# Substitutions in a nanobody directed at a Nocardia Nif11 domain-containing protein

The site on this Nif11 domain-containing protein from Nocardia mixes small aliphatic side chains on helices with charged and polar groups on the same helices and adjoining loops. A binder must cover the nonpolar surface while finding partners for the polar groups it shields from water. All structures and binding effects here are computed by structure prediction, and none is measured.

Target sequence: MNKMDEILVKIANADDPEVRFELGRQALGWNMDPIVVQKAGQFTDEEMTALIEAAESERREREYGKALREWAEKARREGGYYPKERG

Starting nanobody: QVQLQESGGGLVQAGGSLRLSCAVSGSGIVINTVDWYRQAPGKQRELVASLASNGRTNYADSVKGRFTITRDNAKNTVYLQMNSLKPEDTAVYYCHAEVFFLSNRGDDYNYWGQGTQVTVSS

A model of the two together, with the target as the first chain:
Amino acid sequence: MNKMDEILVKIANADDPEVRFELGRQALGWNMDPIVVQKAGQFTDEEMTALIEAAESERREREYGKALREWAEKARREGGYYPKERG
Amino acid sequence: QVQLQESGGGLVQAGGSLRLSCAVSGSGIVINTVDWYRQAPGKQRELVASLASNGRTNYADSVKGRFTITRDNAKNTVYLQMNSLKPEDTAVYYCHAEVFFLSNRGDDYNYWGQGTQVTVSS
Repeated sequence: MNKMDEILVKIANADDPEVRFELGRQALGWNMDPIVVQKAGQFTDEEMTALIEAAESERREREYGKALREWAEKARREGGYYPKERG
Repeated sequence: QVQLQESGGGLVQAGGSLRLSCAVSGSGIVINTVDWYRQAPGKQRELVASLASNGRTNYADSVKGRFTITRDNAKNTVYLQMNSLKPEDTAVYYCHAEVFFLSNRGDDYNYWGQGTQVTVSS
């Protein structure tokens, strides 16, 4: 069973609402079909809106971090300066 | 492919208790809901209790406070605890599940068990 299948099973089996939400966010972050995620977690439309926004926010933070690391890698190869990570 | 197996039915005196089990077998499925229905002779099948994967439950008015639906996800098994049983609870109890297959996630499928007899004597 691949990780995409496993997370759907985990969502359906999670009794803790916070765990279910976090698993739903992760699945959406993997670009899983929102309808399938909603079915597996039995999420309300309001919960799905929150999940989609949480997944988009996490994606934006991850892309920023990746861009920062790539900039630092390029700067190091070219003898440049390393920017400090923001707290 | 998907099978539902009820167990735990039988004969009990009024005021007694029974616990029904519904084991859901099948590979590559996600269970959306599991329900218990019952059908007495000459009557239509009626919903008794429902449990969604998010933990939401629903009960028929005639059983509220007496029946409790729960699950054991490790065993893919759902239970119906029936307390304070009355003769009018006499029926064949059916497990019903709505599932989707990991291989065909767009469609929902419905399965029924064979039923288990509950008889409550006065």

Numbering runs sequentially along each chain and follows no antibody scheme. Every substitution is in the binder, and each design is built on and compared with the running best, initially the starting nanobody.

## L102Y

L102, in CDR3, rests against D5 and L8 on a target helix. The predicted verdict on L102Y is a severely impaired binder. The variant cannot be placed reliably on the target, so its contacts are unknown. A rigid phenol ring may be too long for the space that leucine fills.

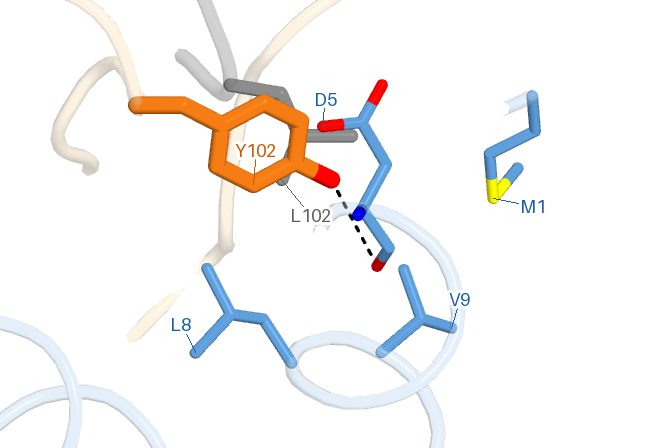
L102Y near target M1, D5, L8 and V9, with the old side chain gray, the new one orange and target residues blue. Each close-up shows one of several predicted models, with close polar atoms joined by dashes; the text follows the consensus of the predictions, so the two can differ.

## R105Y/N110D

In CDR3, R105 forms a salt bridge with target D5, touches L8 and V36, and hydrogen-bonds through its backbone to K39, while N110 has no steady contact. What R105Y/N110D does to predicted binding is reduce it. No dependable pose emerges, and either the ring or the added negative charge could be responsible.

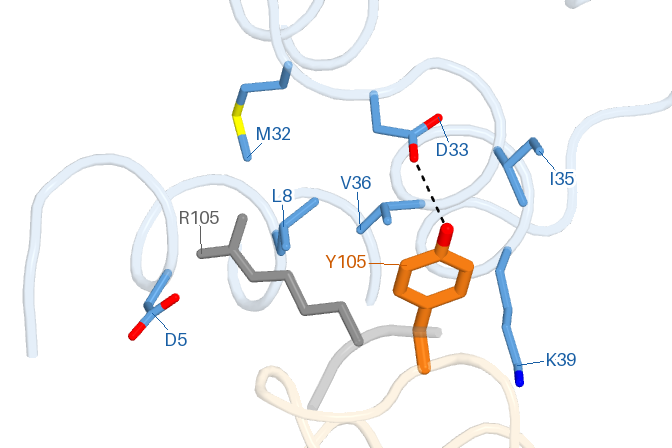
R105Y with target D5, L8, V36 and K39.

## R105W/D108A

R105 and D108 of CDR3 pair with the opposite charges of target D5 and K39, respectively. As far as modelled binding goes, R105W/D108A is strongly detrimental. The complex is left uncertain. A bulky indole arrives as both ion pairs are removed, and these effects cannot be separated.

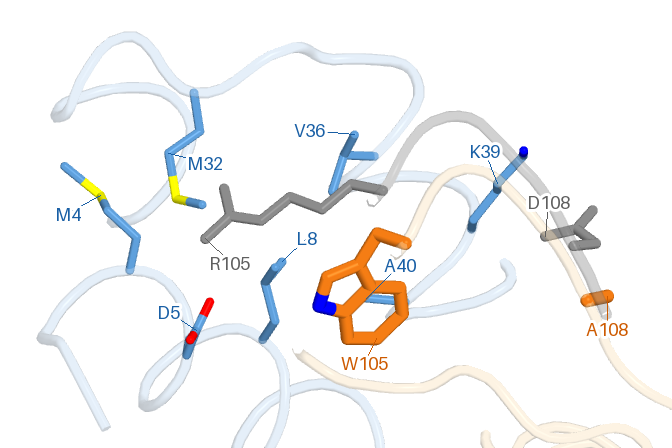
R105W/D108A with target D5, L8, V36 and K39.

## V30W/S53Y

V30 in CDR1 touches target L8 and A40, while S53 in CDR2 lies against A12 and hydrogen-bonds to the A40 backbone. When V30W/S53Y is examined, predicted binding is greatly diminished. No trustworthy arrangement is found. Small residues facing alanines suggest a close approach, which either ring could obstruct.

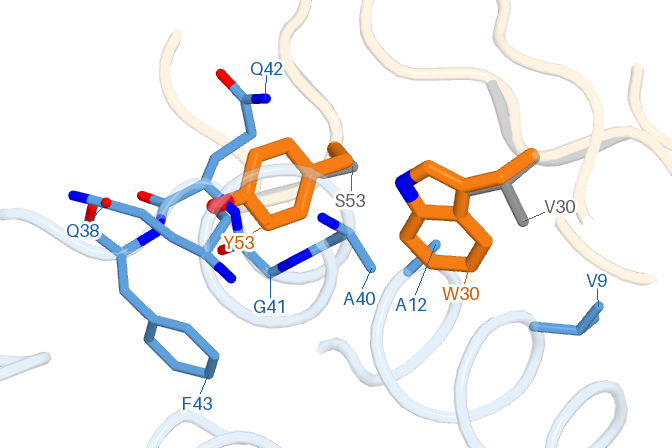
V30W/S53Y laid onto the earlier pose, with target V9, A12, A40 and Q42.

## V30I/S53T

Here V30, beside target L8 and A40, and S53, beside A12 and A40, each gain a single carbon. The binder with V30I/S53T is predicted to underperform the running best. Its position on the target is unresolved. Threonine retains a hydroxyl, so even modest bulk at one or both positions may be unwelcome.

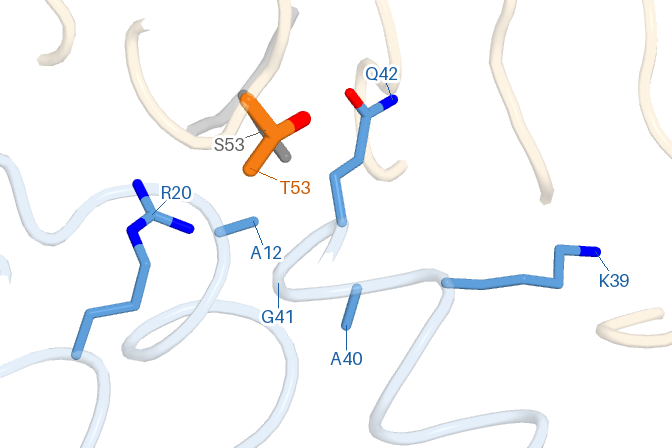
S53T with target A12, A40, G41 and Q42.

## L102V

Valine shortens the CDR3 side chain that meets target D5 and L8. The computed verdict on L102V is an impaired binder. Again the pose is uncertain. Valine may reach too little of the helix, and with tyrosine also disfavored, shape appears to matter as well as hydrophobicity.

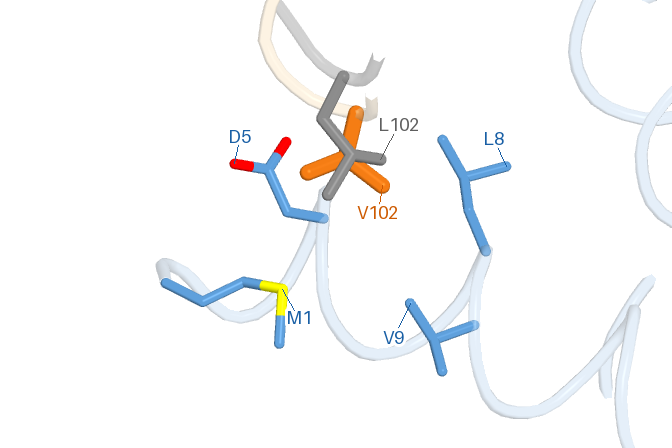
L102V with target M1, D5, L8 and V9.

## S53R/F100A

S53 bonds to the target A40 backbone, and F100 in CDR3 covers V36, K39 and A40. The expected effect of S53R/F100A is to reduce binding sharply. The variant finds no settled placement. Crowding by arginine and loss of the phenyl ring are both plausible causes.

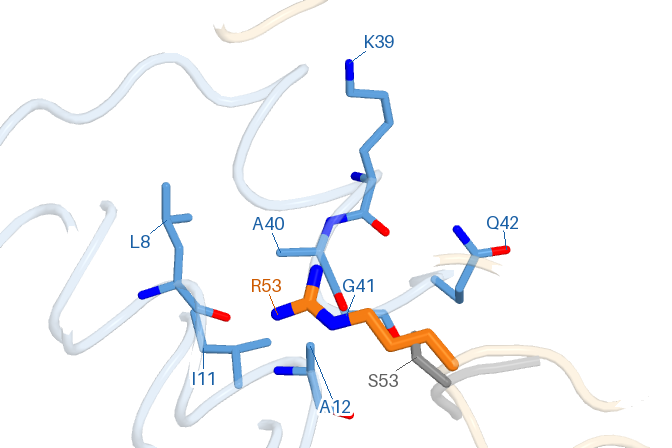
S53R laid onto the earlier pose, with target A12, A40, G41 and Q42.

## N32Y

N32 in CDR1 only grazes target K39 and Q42. For predicted binding, N32Y is highly beneficial, and it becomes the running best. Tyrosine lies against both residues, probably offering a flat face to their methylene groups. Elsewhere, binder V30 gains contact with target V9, R71 with N13, and the N54 backbone bonds to R20, suggesting closer seating overall.

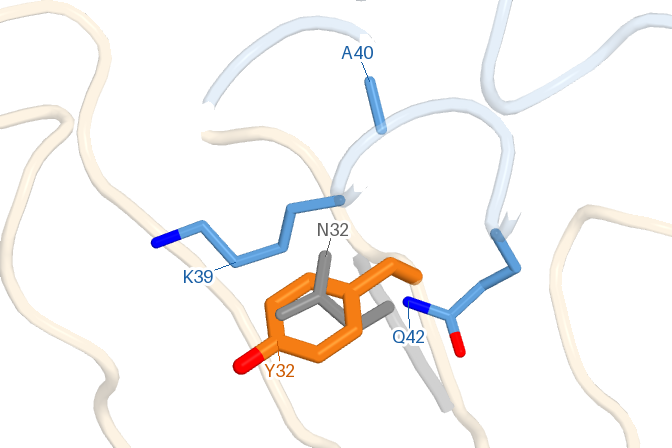
N32Y with target K39, A40 and Q42.

## E98K

E98 in CDR3 has no lasting contact with the target. On examination, E98K enhances modelled binding and is carried forward. Lysine makes no steady contact either, and binder R71 loses its packing against target N13, so the contacts do not explain the gain. Reversing the charge might suit the acidic target or alter the loop.

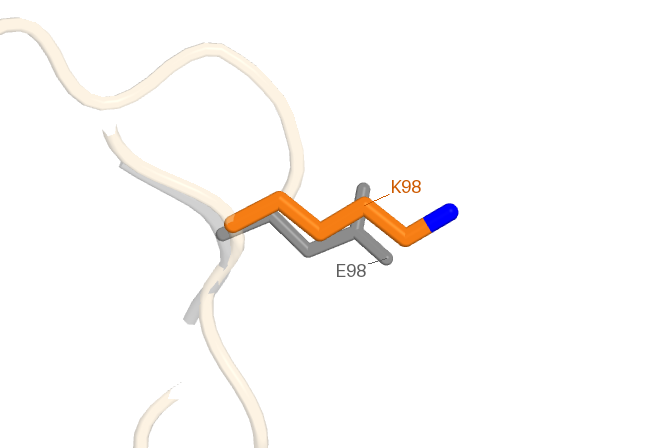
E98K, with no target residue close enough to be drawn.

## F100D

F100 now spans target L8, V36, K39 and A40. The binder with F100D is expected to fall far short of the running best. No reliable complex is obtained. Aspartate probably leaves this largely nonpolar patch uncovered and is costly to strip of water, despite the nearby lysine.

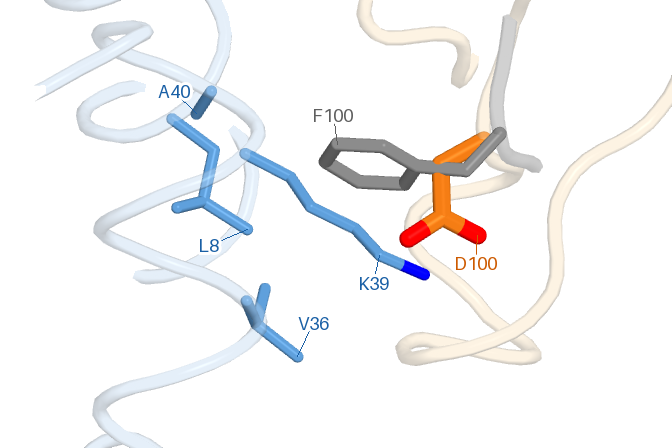
F100D with target L8, V36, K39 and A40.

## V99L/G106Y

In CDR3, V99 makes no steady contact and G106 only brushes target K39. The predicted verdict on V99L/G106Y is an improved binder, and both substitutions are kept. Y106 hydrogen-bonds to target D33 and lies against D33 and V36, while L99 stays out of contact and binder R105 leaves target L8. A ring tipped with a hydroxyl suits this mixed surface, although neither substitution is tested alone.

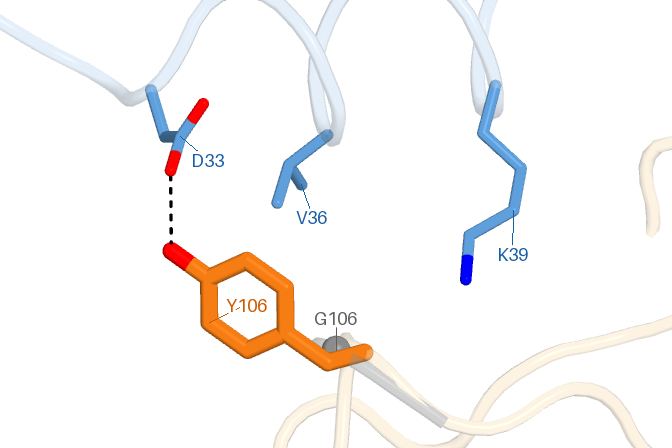
G106Y with target D33, V36 and K39.

## Y32R

Y32 lies against target K39 and Q42. What Y32R does to computed binding is reduce it greatly. Arginine still touches K39 and makes a backbone hydrogen bond with Q42, but no longer packs against it. Binder V30 also loses target V9, though R105 regains L8. A flexible cation beside a lysine is probably a poor replacement for the ring.

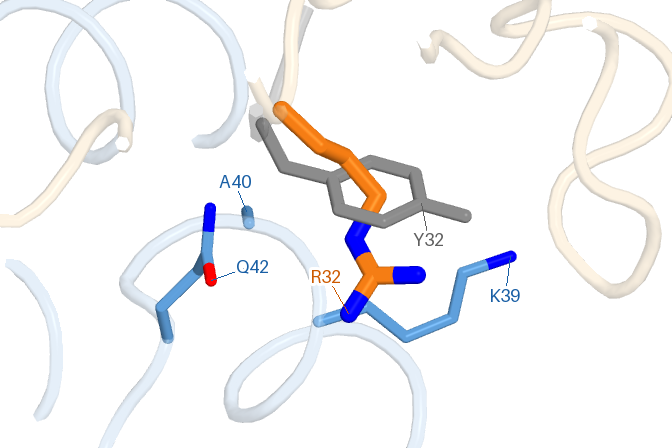
Y32R with target K39, A40 and Q42.

## N54K

N54 in CDR2 hydrogen-bonds through its backbone to target R20 and the G41 backbone, and both touches Q42 and bonds to its backbone. As far as predicted binding goes, N54K is very detrimental. Lysine lies against R20 and forms a salt bridge with target E47, but the hydrogen bonds disappear, as do the contacts of binder V30 with A40 and A52 with Q42. An exposed ion pair apparently cannot replace that close polar fit.

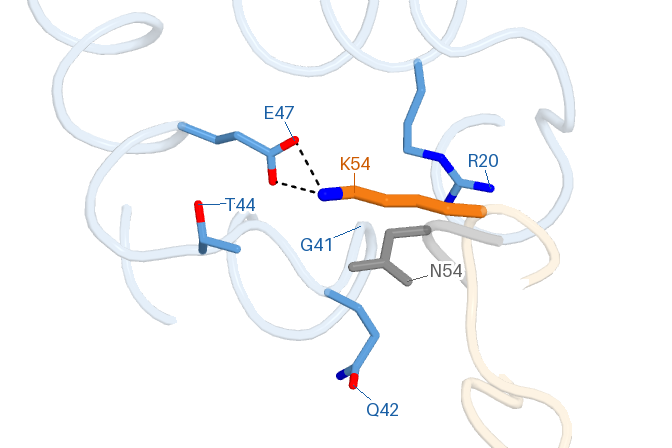
N54K with target R20, G41, Q42 and E47.

## Y32D/S53L

Y32 meets target K39 and Q42, and S53 meets A12 and the A40 backbone. With Y32D/S53L, modelled binding is much diminished. The pose is indeterminate, so there is no evidence that aspartate pairs with K39. Loss of the ring, loss of the serine hydroxyl and the bulk of leucine could each contribute.

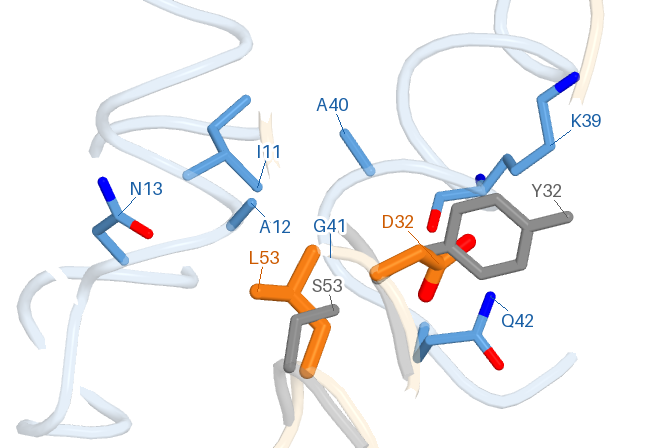
Y32D/S53L laid onto the earlier pose, with target A12, K39, A40 and Q42.

## R105P

R105 at this stage bridges to target D5, touches V36 and bonds through its backbone to K39. The binder with R105P is predicted to roughly match the running best, which stays unchanged. Proline keeps the V36 contact and the backbone bond but gives up the salt bridge. That ion pair therefore seems dispensable here, and the earlier losses with aromatic residues may reflect their bulk or the accompanying substitutions.

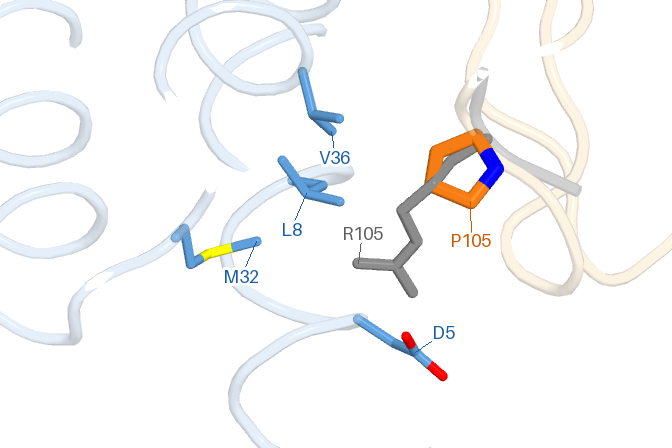
R105P with target D5, L8 and V36.

## Y32F/S53R

This pair alters Y32, beside target K39 and Q42, and S53, beside A12 and A40. The computed verdict on Y32F/S53R is a severely impaired binder. No convincing pose results. Phenylalanine preserves the ring, which makes arginine the likelier cause, but a role for the tyrosine hydroxyl is not excluded.

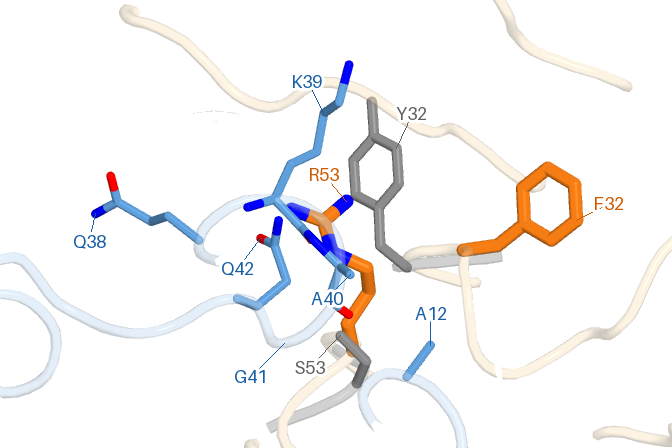
Y32F/S53R laid onto the earlier pose, with target A12, K39, A40 and Q42.

## S53P/N54H

S53 and N54 together hydrogen-bond to the target backbone at A40, G41 and Q42, and N54 also bonds to R20. The predicted effect of S53P/N54H is to reduce binding steeply. Proline touches G41 and Q42 and histidine touches R20, but neither keeps a hydrogen bond. Binder V30 again loses target A40, and A52 loses Q42. The resemblance to N54K suggests a disrupted CDR2 fit, to which either substitution could contribute.

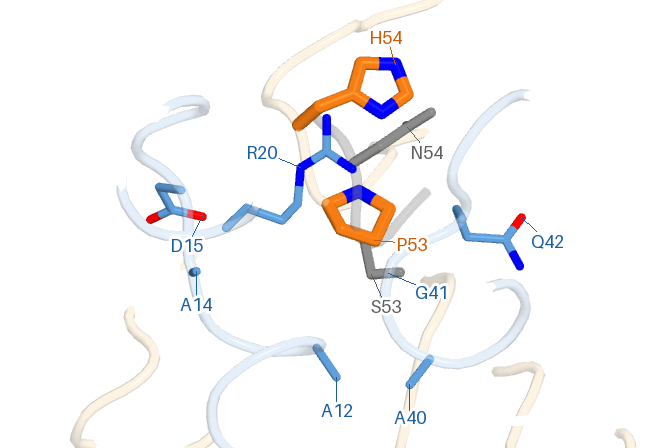
S53P/N54H with target A12, R20, A40, G41 and Q42.

## Final design and requirements of the site

The overall best is N32Y/E98K/V99L/G106Y, which has a confidently modelled interface and is predicted to bind far better than the starting nanobody.

Final sequence: QVQLQESGGGLVQAGGSLRLSCAVSGSGIVIYTVDWYRQAPGKQRELVASLASNGRTNYADSVKGRFTITRDNAKNTVYLQMNSLKPEDTAVYYCHAKLFFLSNRYDDYNYWGQGTQVTVSS

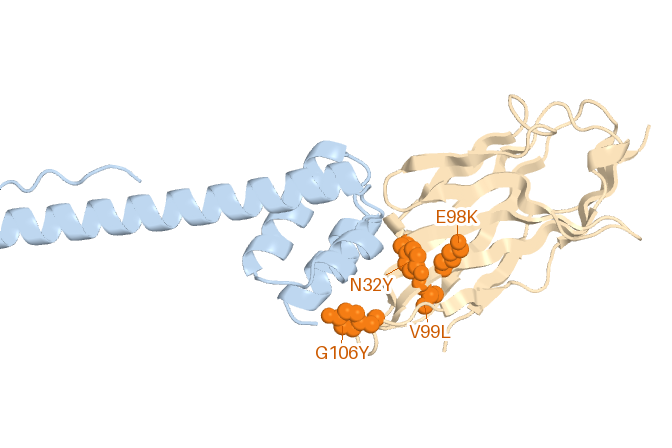
The final complex, with the target pale blue, the binder pale orange and side chains that differ from the start as orange spheres.

The predictions favor closely fitted nonpolar side chains over target L8, V9, V36 and A40, supplied by binder V30, F100 and L102. At the more polar margins they favor tyrosine, most clearly at binder position 32 against target K39 and Q42, and probably at 106 against D33 and V36. In CDR2 they favor the small polar S53 and N54, which bond to the target backbone from A40 to Q42, although S53 is never changed alone.

Binder framework residues R71 and N73 engage target A12 to D15 but are untested, and D108 pairs with target K39 but is not tested alone. Position 105 accepts arginine or proline, and K98 is favored without any steady target contact. The predictions argue against added bulk around positions 30 and 53, a charged replacement at 32 or 100, tyrosine or valine at 102, and trading the CDR2 hydrogen bonds for a salt bridge.